The target, a putative ABC-type ATPase from Rhizobiaceae: MVLAGPNGAGKSSLYRTIRFAGEFVNADDIARGLRPDRPDDAAIEAGKIALERLDALVAAHDDFVYETTLSSHQSIRLLRAARDAGYAVLLVFVALQSADLHVLRVRQRVLQGGHSIPEAAIRRRYDKTFDQLQRAIPFCTAAEIYDNSGEDGPRHVASVGEGSVAVLHASENAFDLRIEACLRGAGCLFPV

The starting minibinder, 64 residues long: MIIFFRKASPEEFRKIRKALYEALEEQGKSPADLSPAQFLQLFVKMFKNKGEDPEEVLKELLKQ

The binder's N-terminal strand lies between two target strands, pairing with F64 and Y66 on one side and A88, L90 and V92 on the other. Its first helix covers target A142, E144, S159 and E162, while its second runs from target Y146 and P154 toward L14 and F20. Every structure and every verdict on binding here is computed, not measured. Edited residues are always the binder's, and each mutant is made from the baseline, the best design so far.

## Mutant 1

R14->N replaces a first-helix arginine salt-bridged to target E162, and A37->E a second-helix alanine resting on target L14. Predicted binding is about the same, so neither is kept. Both new residues retain those neighbours, and binder K18 takes over the salt bridge, which may compensate.

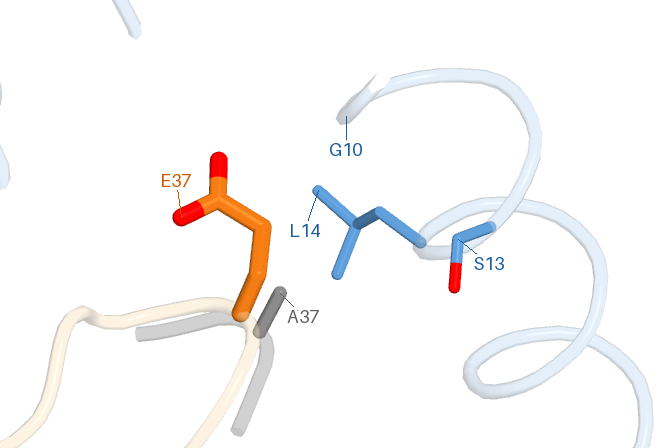
Binder A37->E, old side chain gray and new orange, with target G10, S13 and L14 in blue. In every panel, a dashed line is a polar contact in that particular model; the text goes by what most predictions agree on, which may be fewer bonds.

## Mutant 2

M1->Y changes the strand's tip, which touches target L14, I18 and V65, and A37->F puts a ring beside the same L14. This mutant ranks lower and is dropped. It cannot be placed reliably on the target, so no contacts explain the loss.

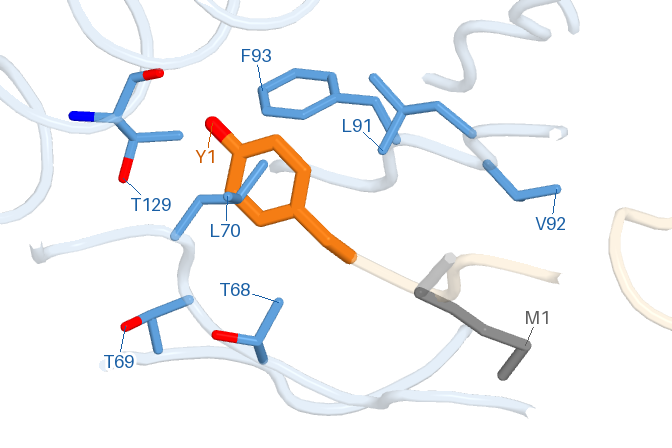
M1->Y near target T68, L70, L91 and F93.

## Mutant 3

R6->H alters the strand's end, against target H61, G86 and Y87. With it come R14->N, opposite target E162, and F43->Y, on the second helix over target L90. The modelled interaction gets stronger, and this becomes the baseline.

The Y43 hydroxyl adds a hydrogen bond to target E144 while the ring stays on L90. Binder H6 hydrogen-bonds to target D63 and pairs its backbone with A88, suggesting that the strand has slipped by one residue. Either change could contribute.

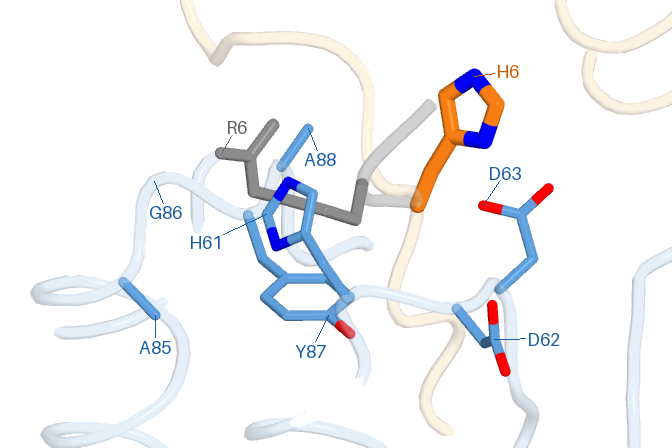
R6->H among target H61, D63, Y87 and A88.

## Mutant 4

Y21->F removes a first-helix hydroxyl bonded to target E144 and S159, and P36->M replaces a proline on target Y146 and P154. Predicted binding is much stronger, and both edits carry forward.

F21 still rests on target S159, and M36 extends to target V94. Methionine may fill that hydrophobic patch better, while binder Y43 may make the lost hydroxyl dispensable, but the effects cannot be separated. Binder M1 also returns to its original pairing with target V92.

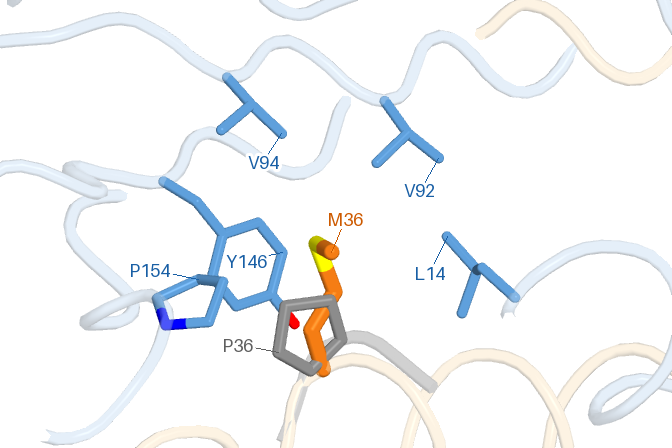
P36->M with target V94, Y146 and P154.

## Mutant 5

H6->F replaces a histidine now lying against target H61 and Y87, and K18->R a first-helix lysine with no lasting target contact. The pair is predicted to strengthen binding and joins the baseline.

F6 settles on target F20 and L90, and R18 forms a salt bridge with target E162. The strand shifts again, pairing binder F6 with target A88 and binder M1 with target T68. Burying the ring plausibly steadies this register, though the salt bridge may matter too.

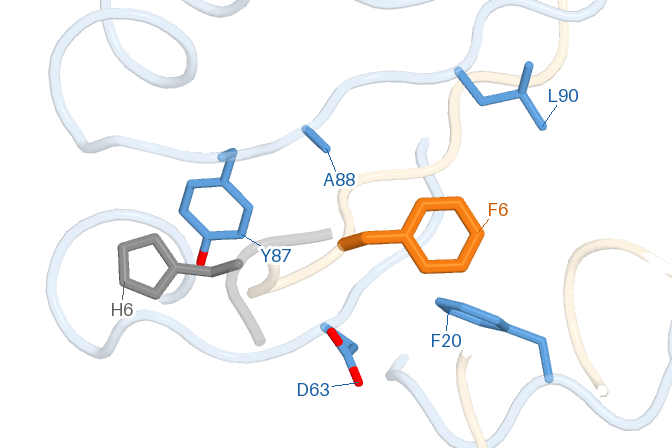
H6->F, with the old binder laid onto the new pose, near target F20, A88 and L90.

## Mutant 6

I3->L reshapes a strand side chain lodged against target L70, L79 and L91, while S30->E changes a loop residue without a regular partner. The ranking holds level, and the baseline stays. Binder L3 finds similarly hydrophobic company in target Y66, V89 and L91, and E30 only grazes target H169.

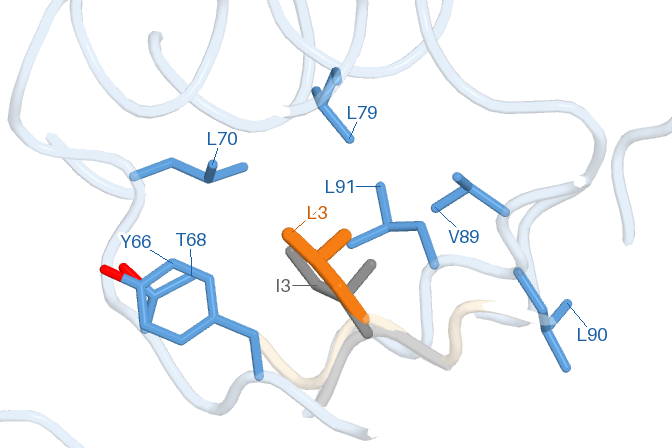
I3->L among target Y66, L70, V89 and L91.

## Mutant 7

I3->L, in the same leucine cluster, now comes with A32->R, at a loop position skimming target H156 and H169. Predicted binding hardly moves, and neither is retained. R32 hydrogen-bonds to the target H156 backbone but approaches target R155, so repulsion may cancel the gain.

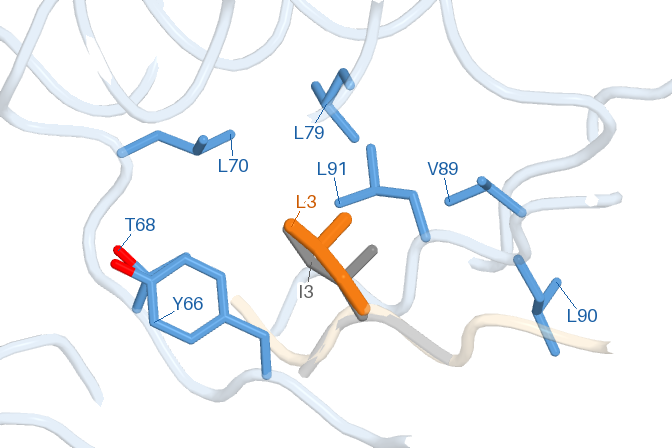
I3->L beside target Y66, L79 and L91.

## Mutant 8

F5->I replaces a strand ring nestled among target F64, L78, L79, A82, Y87 and V89. A8->Q changes a loop residue paired with target A88. The modelled interaction gets weaker, and both are discarded. The backbone bonds survive, but I5 no longer reaches target L78 or L79, which suggests an underfilled pocket.

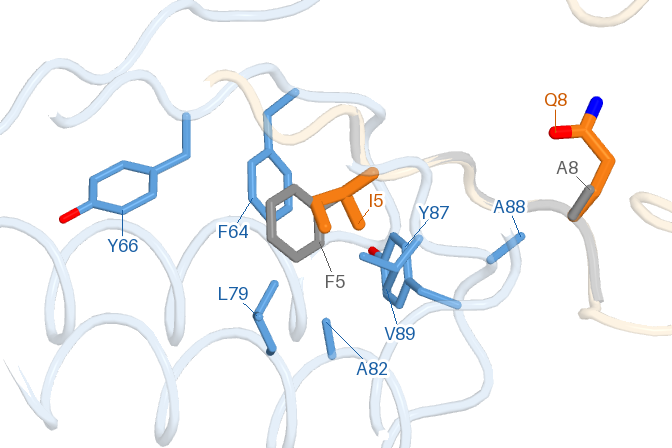
F5->I and A8->Q with target F64, L79, Y87 and A88.

## Mutant 9

I3->L, facing target L70, L79 and L91, is combined with N14->D, against target E162. The mutant ranks about level, leaving the baseline in place. The leucine keeps hydrophobic contacts, and D14 sits close to the like-charged E162, perhaps tolerated because binder R18 is nearby.

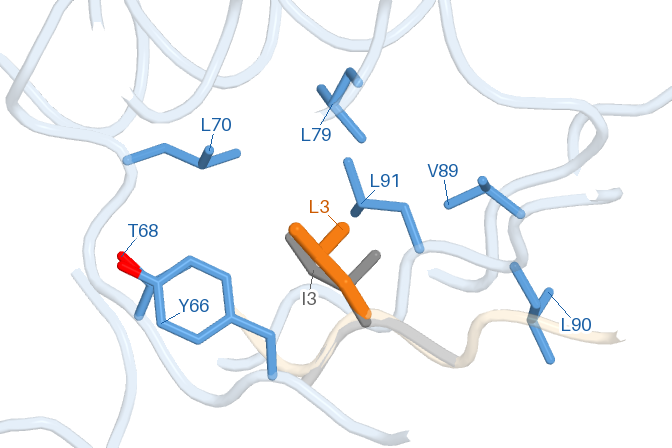
I3->L with target L79, V89 and L91.

## Mutant 10

R17->L removes a first-helix arginine that forms a salt bridge with target E144 and hydrogen bonds with S159 and the V160 backbone. L40->W enlarges a second-helix residue brushing target I18 and V92. Predicted binding is far weaker, and the pair is dropped. No dependable pose emerges, so lost polar bonds and crowding by tryptophan are only conjectures.

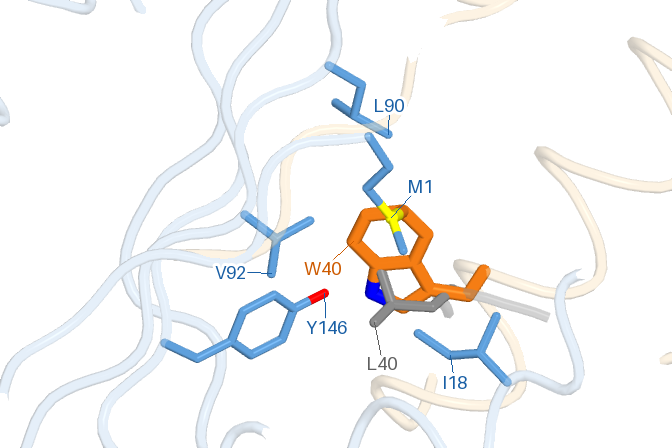
L40->W near target I18, L90, V92 and Y146.

## Mutant 11

M36->G strips away the side chain on target Y146 and P154, and F39->I replaces a second-helix ring on target E144 and H156. This ranks far below the baseline, which stands. G36 makes only glancing contact, and I39 moves to target Y146. Lost packing is the likely cost, and glycine may also loosen the helix.

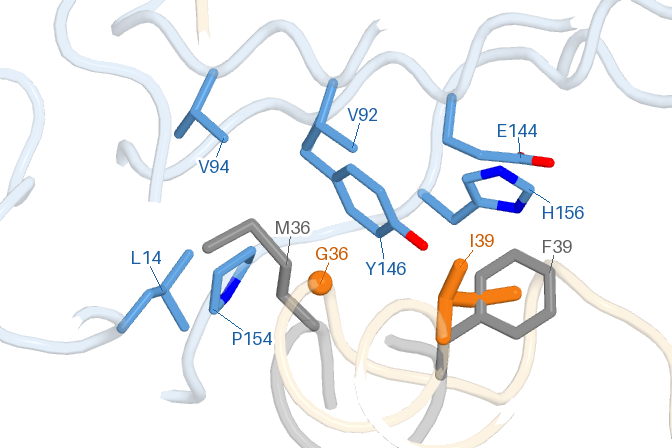
M36->G and F39->I with target E144, Y146, P154 and H156.

## Mutant 12

All the edits fall on the second helix: A37->E, loosely near target L14, T17 and I18; F39->L, on target E144 and H156; and Q41->N, on target T17 and I18. They are predicted to weaken binding greatly and are set aside.

E37 meets target T17, but L39 loses target H156 and N41 lacks the glutamine's bond to the T17 backbone. Binder R17 also loses its salt bridge to target E144. These losses may add up.

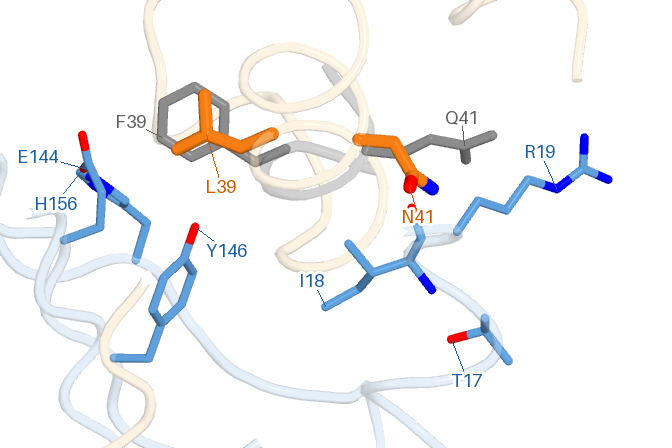
Q41->N and F39->L with target T17, I18, E144 and H156.

## Mutant 13

I3->L, in the leucine cluster, accompanies Q41->N, on target T17 and I18, and V44->T, on target F20. The modelled interaction weakens, so none is kept.

Binder L3 picks up target M1 and V2, N41 bonds to the target backbone at T17 and R19, and T44 stays on F20. These contacts offer no clear explanation, though binder I2 loses target Y15 and a hydroxyl may suit F20 less than a methyl.

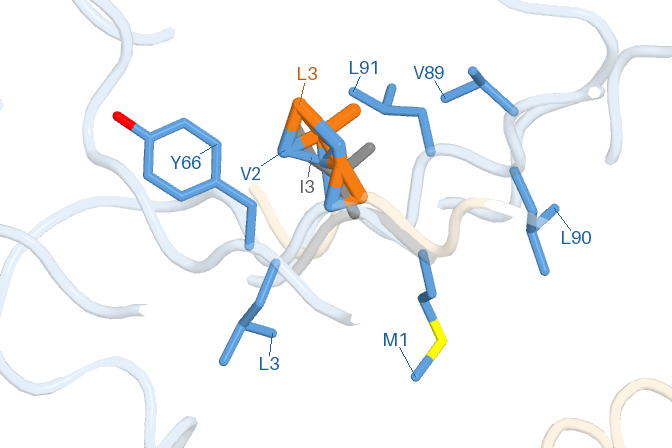
I3->L near target M1, V2, Y66 and L91.

## Mutant 14

F21->R puts a charge where a ring meets target S159, and Y43->F removes the hydroxyl bonded to target E144. Predicted binding falls sharply, and the baseline is retained. The binder shifts, R21 forms a salt bridge with E144, and F43 has no persistent target contact. The new bridge apparently cannot replace the previous arrangement, though either edit could drive the shift.

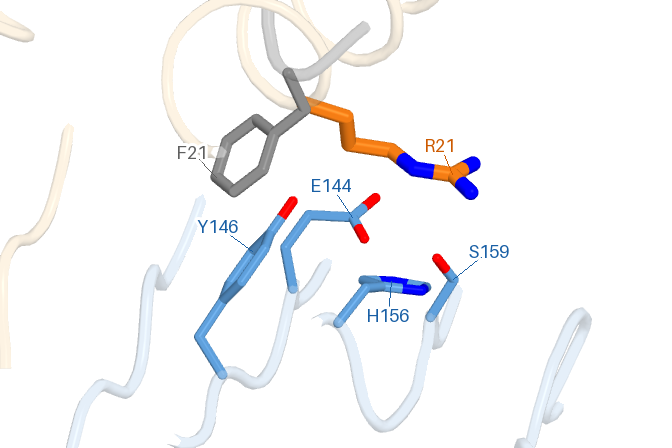
F21->R, with the old binder laid onto the new pose, near target E144, H156 and S159.

## Mutant 15

S9->Q changes a loop residue lightly touching target G86 and A88, and R17->M replaces the arginine tied to target E144, S159 and V160. The mutant ranks lower and goes no further. Q9 stays peripheral and M17 merely brushes E144. As with leucine here, the missing charge and hydrogen-bond donors are a plausible cause.

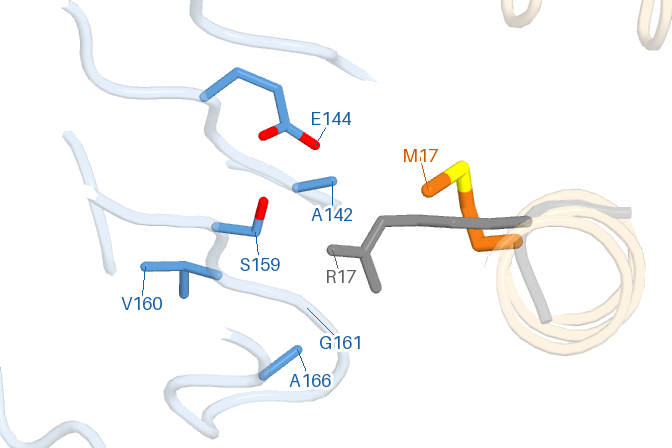
R17->M with target A142, E144, S159 and V160.

## Mutant 16

I2->M changes a strand residue on target L3 and Y15, and I3->F enlarges its neighbour on target L70, L79 and L91. The modelled interaction is essentially unchanged, as is the baseline. M2 turns to target L14, E67 and V92, and F3 reaches target A136 and C140. Both keep their backbone pairing, which may matter more here than exact shape.

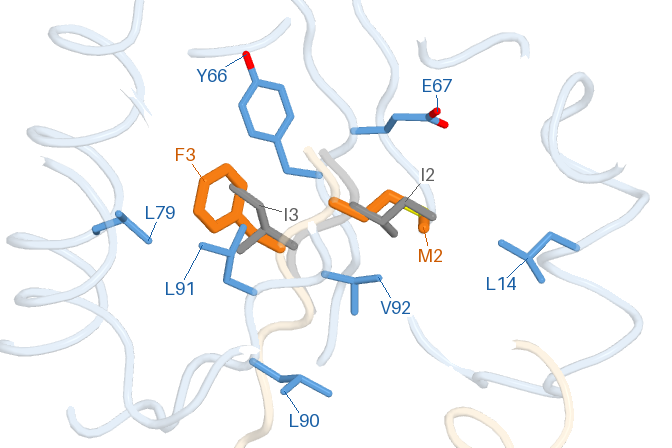
I3->F and I2->M with target L14, Y66, L91 and V92.

## Mutant 17

N14->L places a hydrophobic residue by target E162, and M36->E an acid on target Y146 and P154. Predicted binding is weaker, and both are dropped. Those contacts persist, and binder L14 adds target T141, so the cost may lie in burying a carboxylate on a hydrophobic patch.

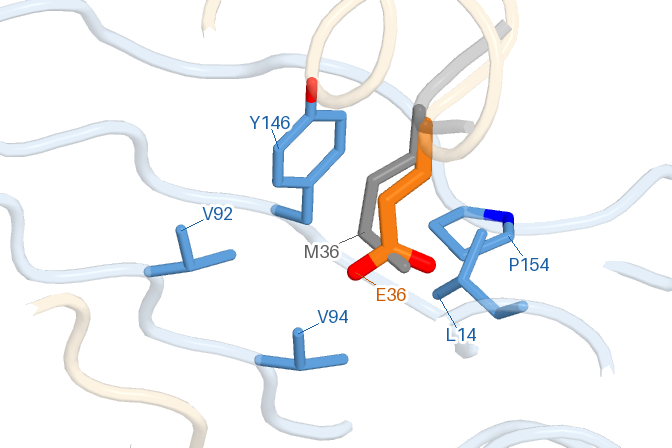
M36->E against target V94, Y146 and P154.

## Mutant 18

F5->L replaces the ring in the pocket around target F64, and N14->D changes the residue facing target E162. The pair is predicted to weaken binding and is not adopted. L5 loses target F64, including the backbone bond, along with L78 and L79. D14 again approaches a like charge, but mutant 9 tolerates that, so the smaller pocket residue is the likelier cause.

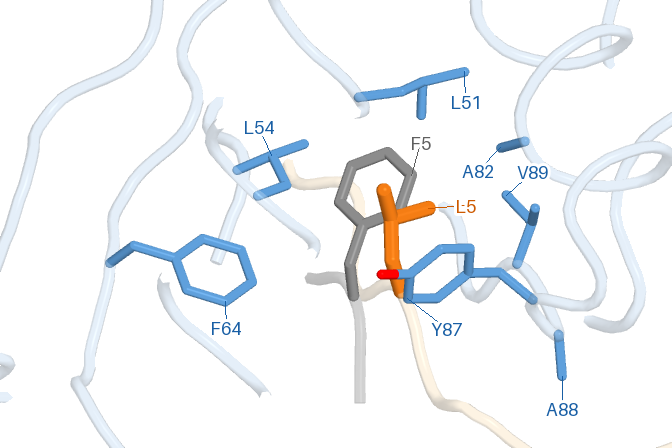
F5->L among target F64, A82, Y87 and V89.

## The final design

The best design overall is mutant 5, which ranks far above the start and has a confidently predicted interface. It carries R6->F, R14->N, K18->R, Y21->F, P36->M and F43->Y.

Its sequence: MIIFFFKASPEEFNKIRRALFEALEEQGKSPADLSMAQFLQLYVKMFKNKGEDPEEVLKELLKQ

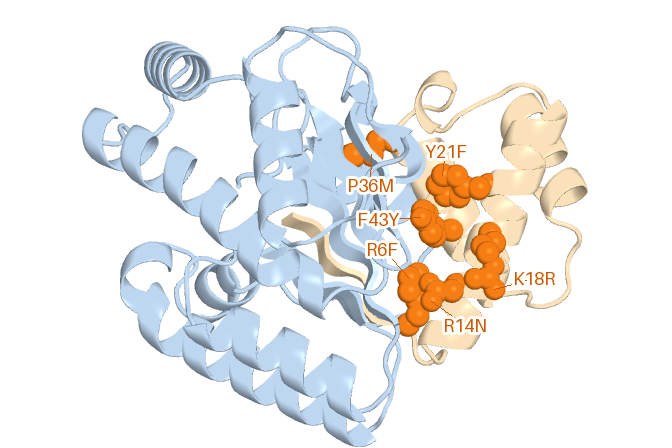
The final complex, target pale blue and binder pale orange, with side chains that differ from the start as orange spheres.

## What this target wants

The predictions favor a hydrophobic binder strand, hydrogen-bonded along both edges. They prefer phenylalanine at position 5, filling the pocket by target F64, L78 and L79, and at position 6, covering target F20 and L90. Positions 2 and 3 accept other hydrophobic shapes.

On the helices, they favor arginine at 17 and tyrosine at 43 to engage target E144, and arginine at 18 opposite target E162. Methionine at 36 suits the patch of target V94, Y146 and P154, with phenylalanines at 21 and 39 nearby. Glutamine at 41 and valine at 44 cover target T17, I18 and F20. Binder positions 14, 30 and 32 look more permissive.

Because the edits come in groups, these preferences are inferences. For predicted binding, the changes to avoid are smaller side chains at 5 or 39, glycine or an acid at 36, a neutral residue at 17, and arginine at 21 combined with loss of the hydroxyl at 43.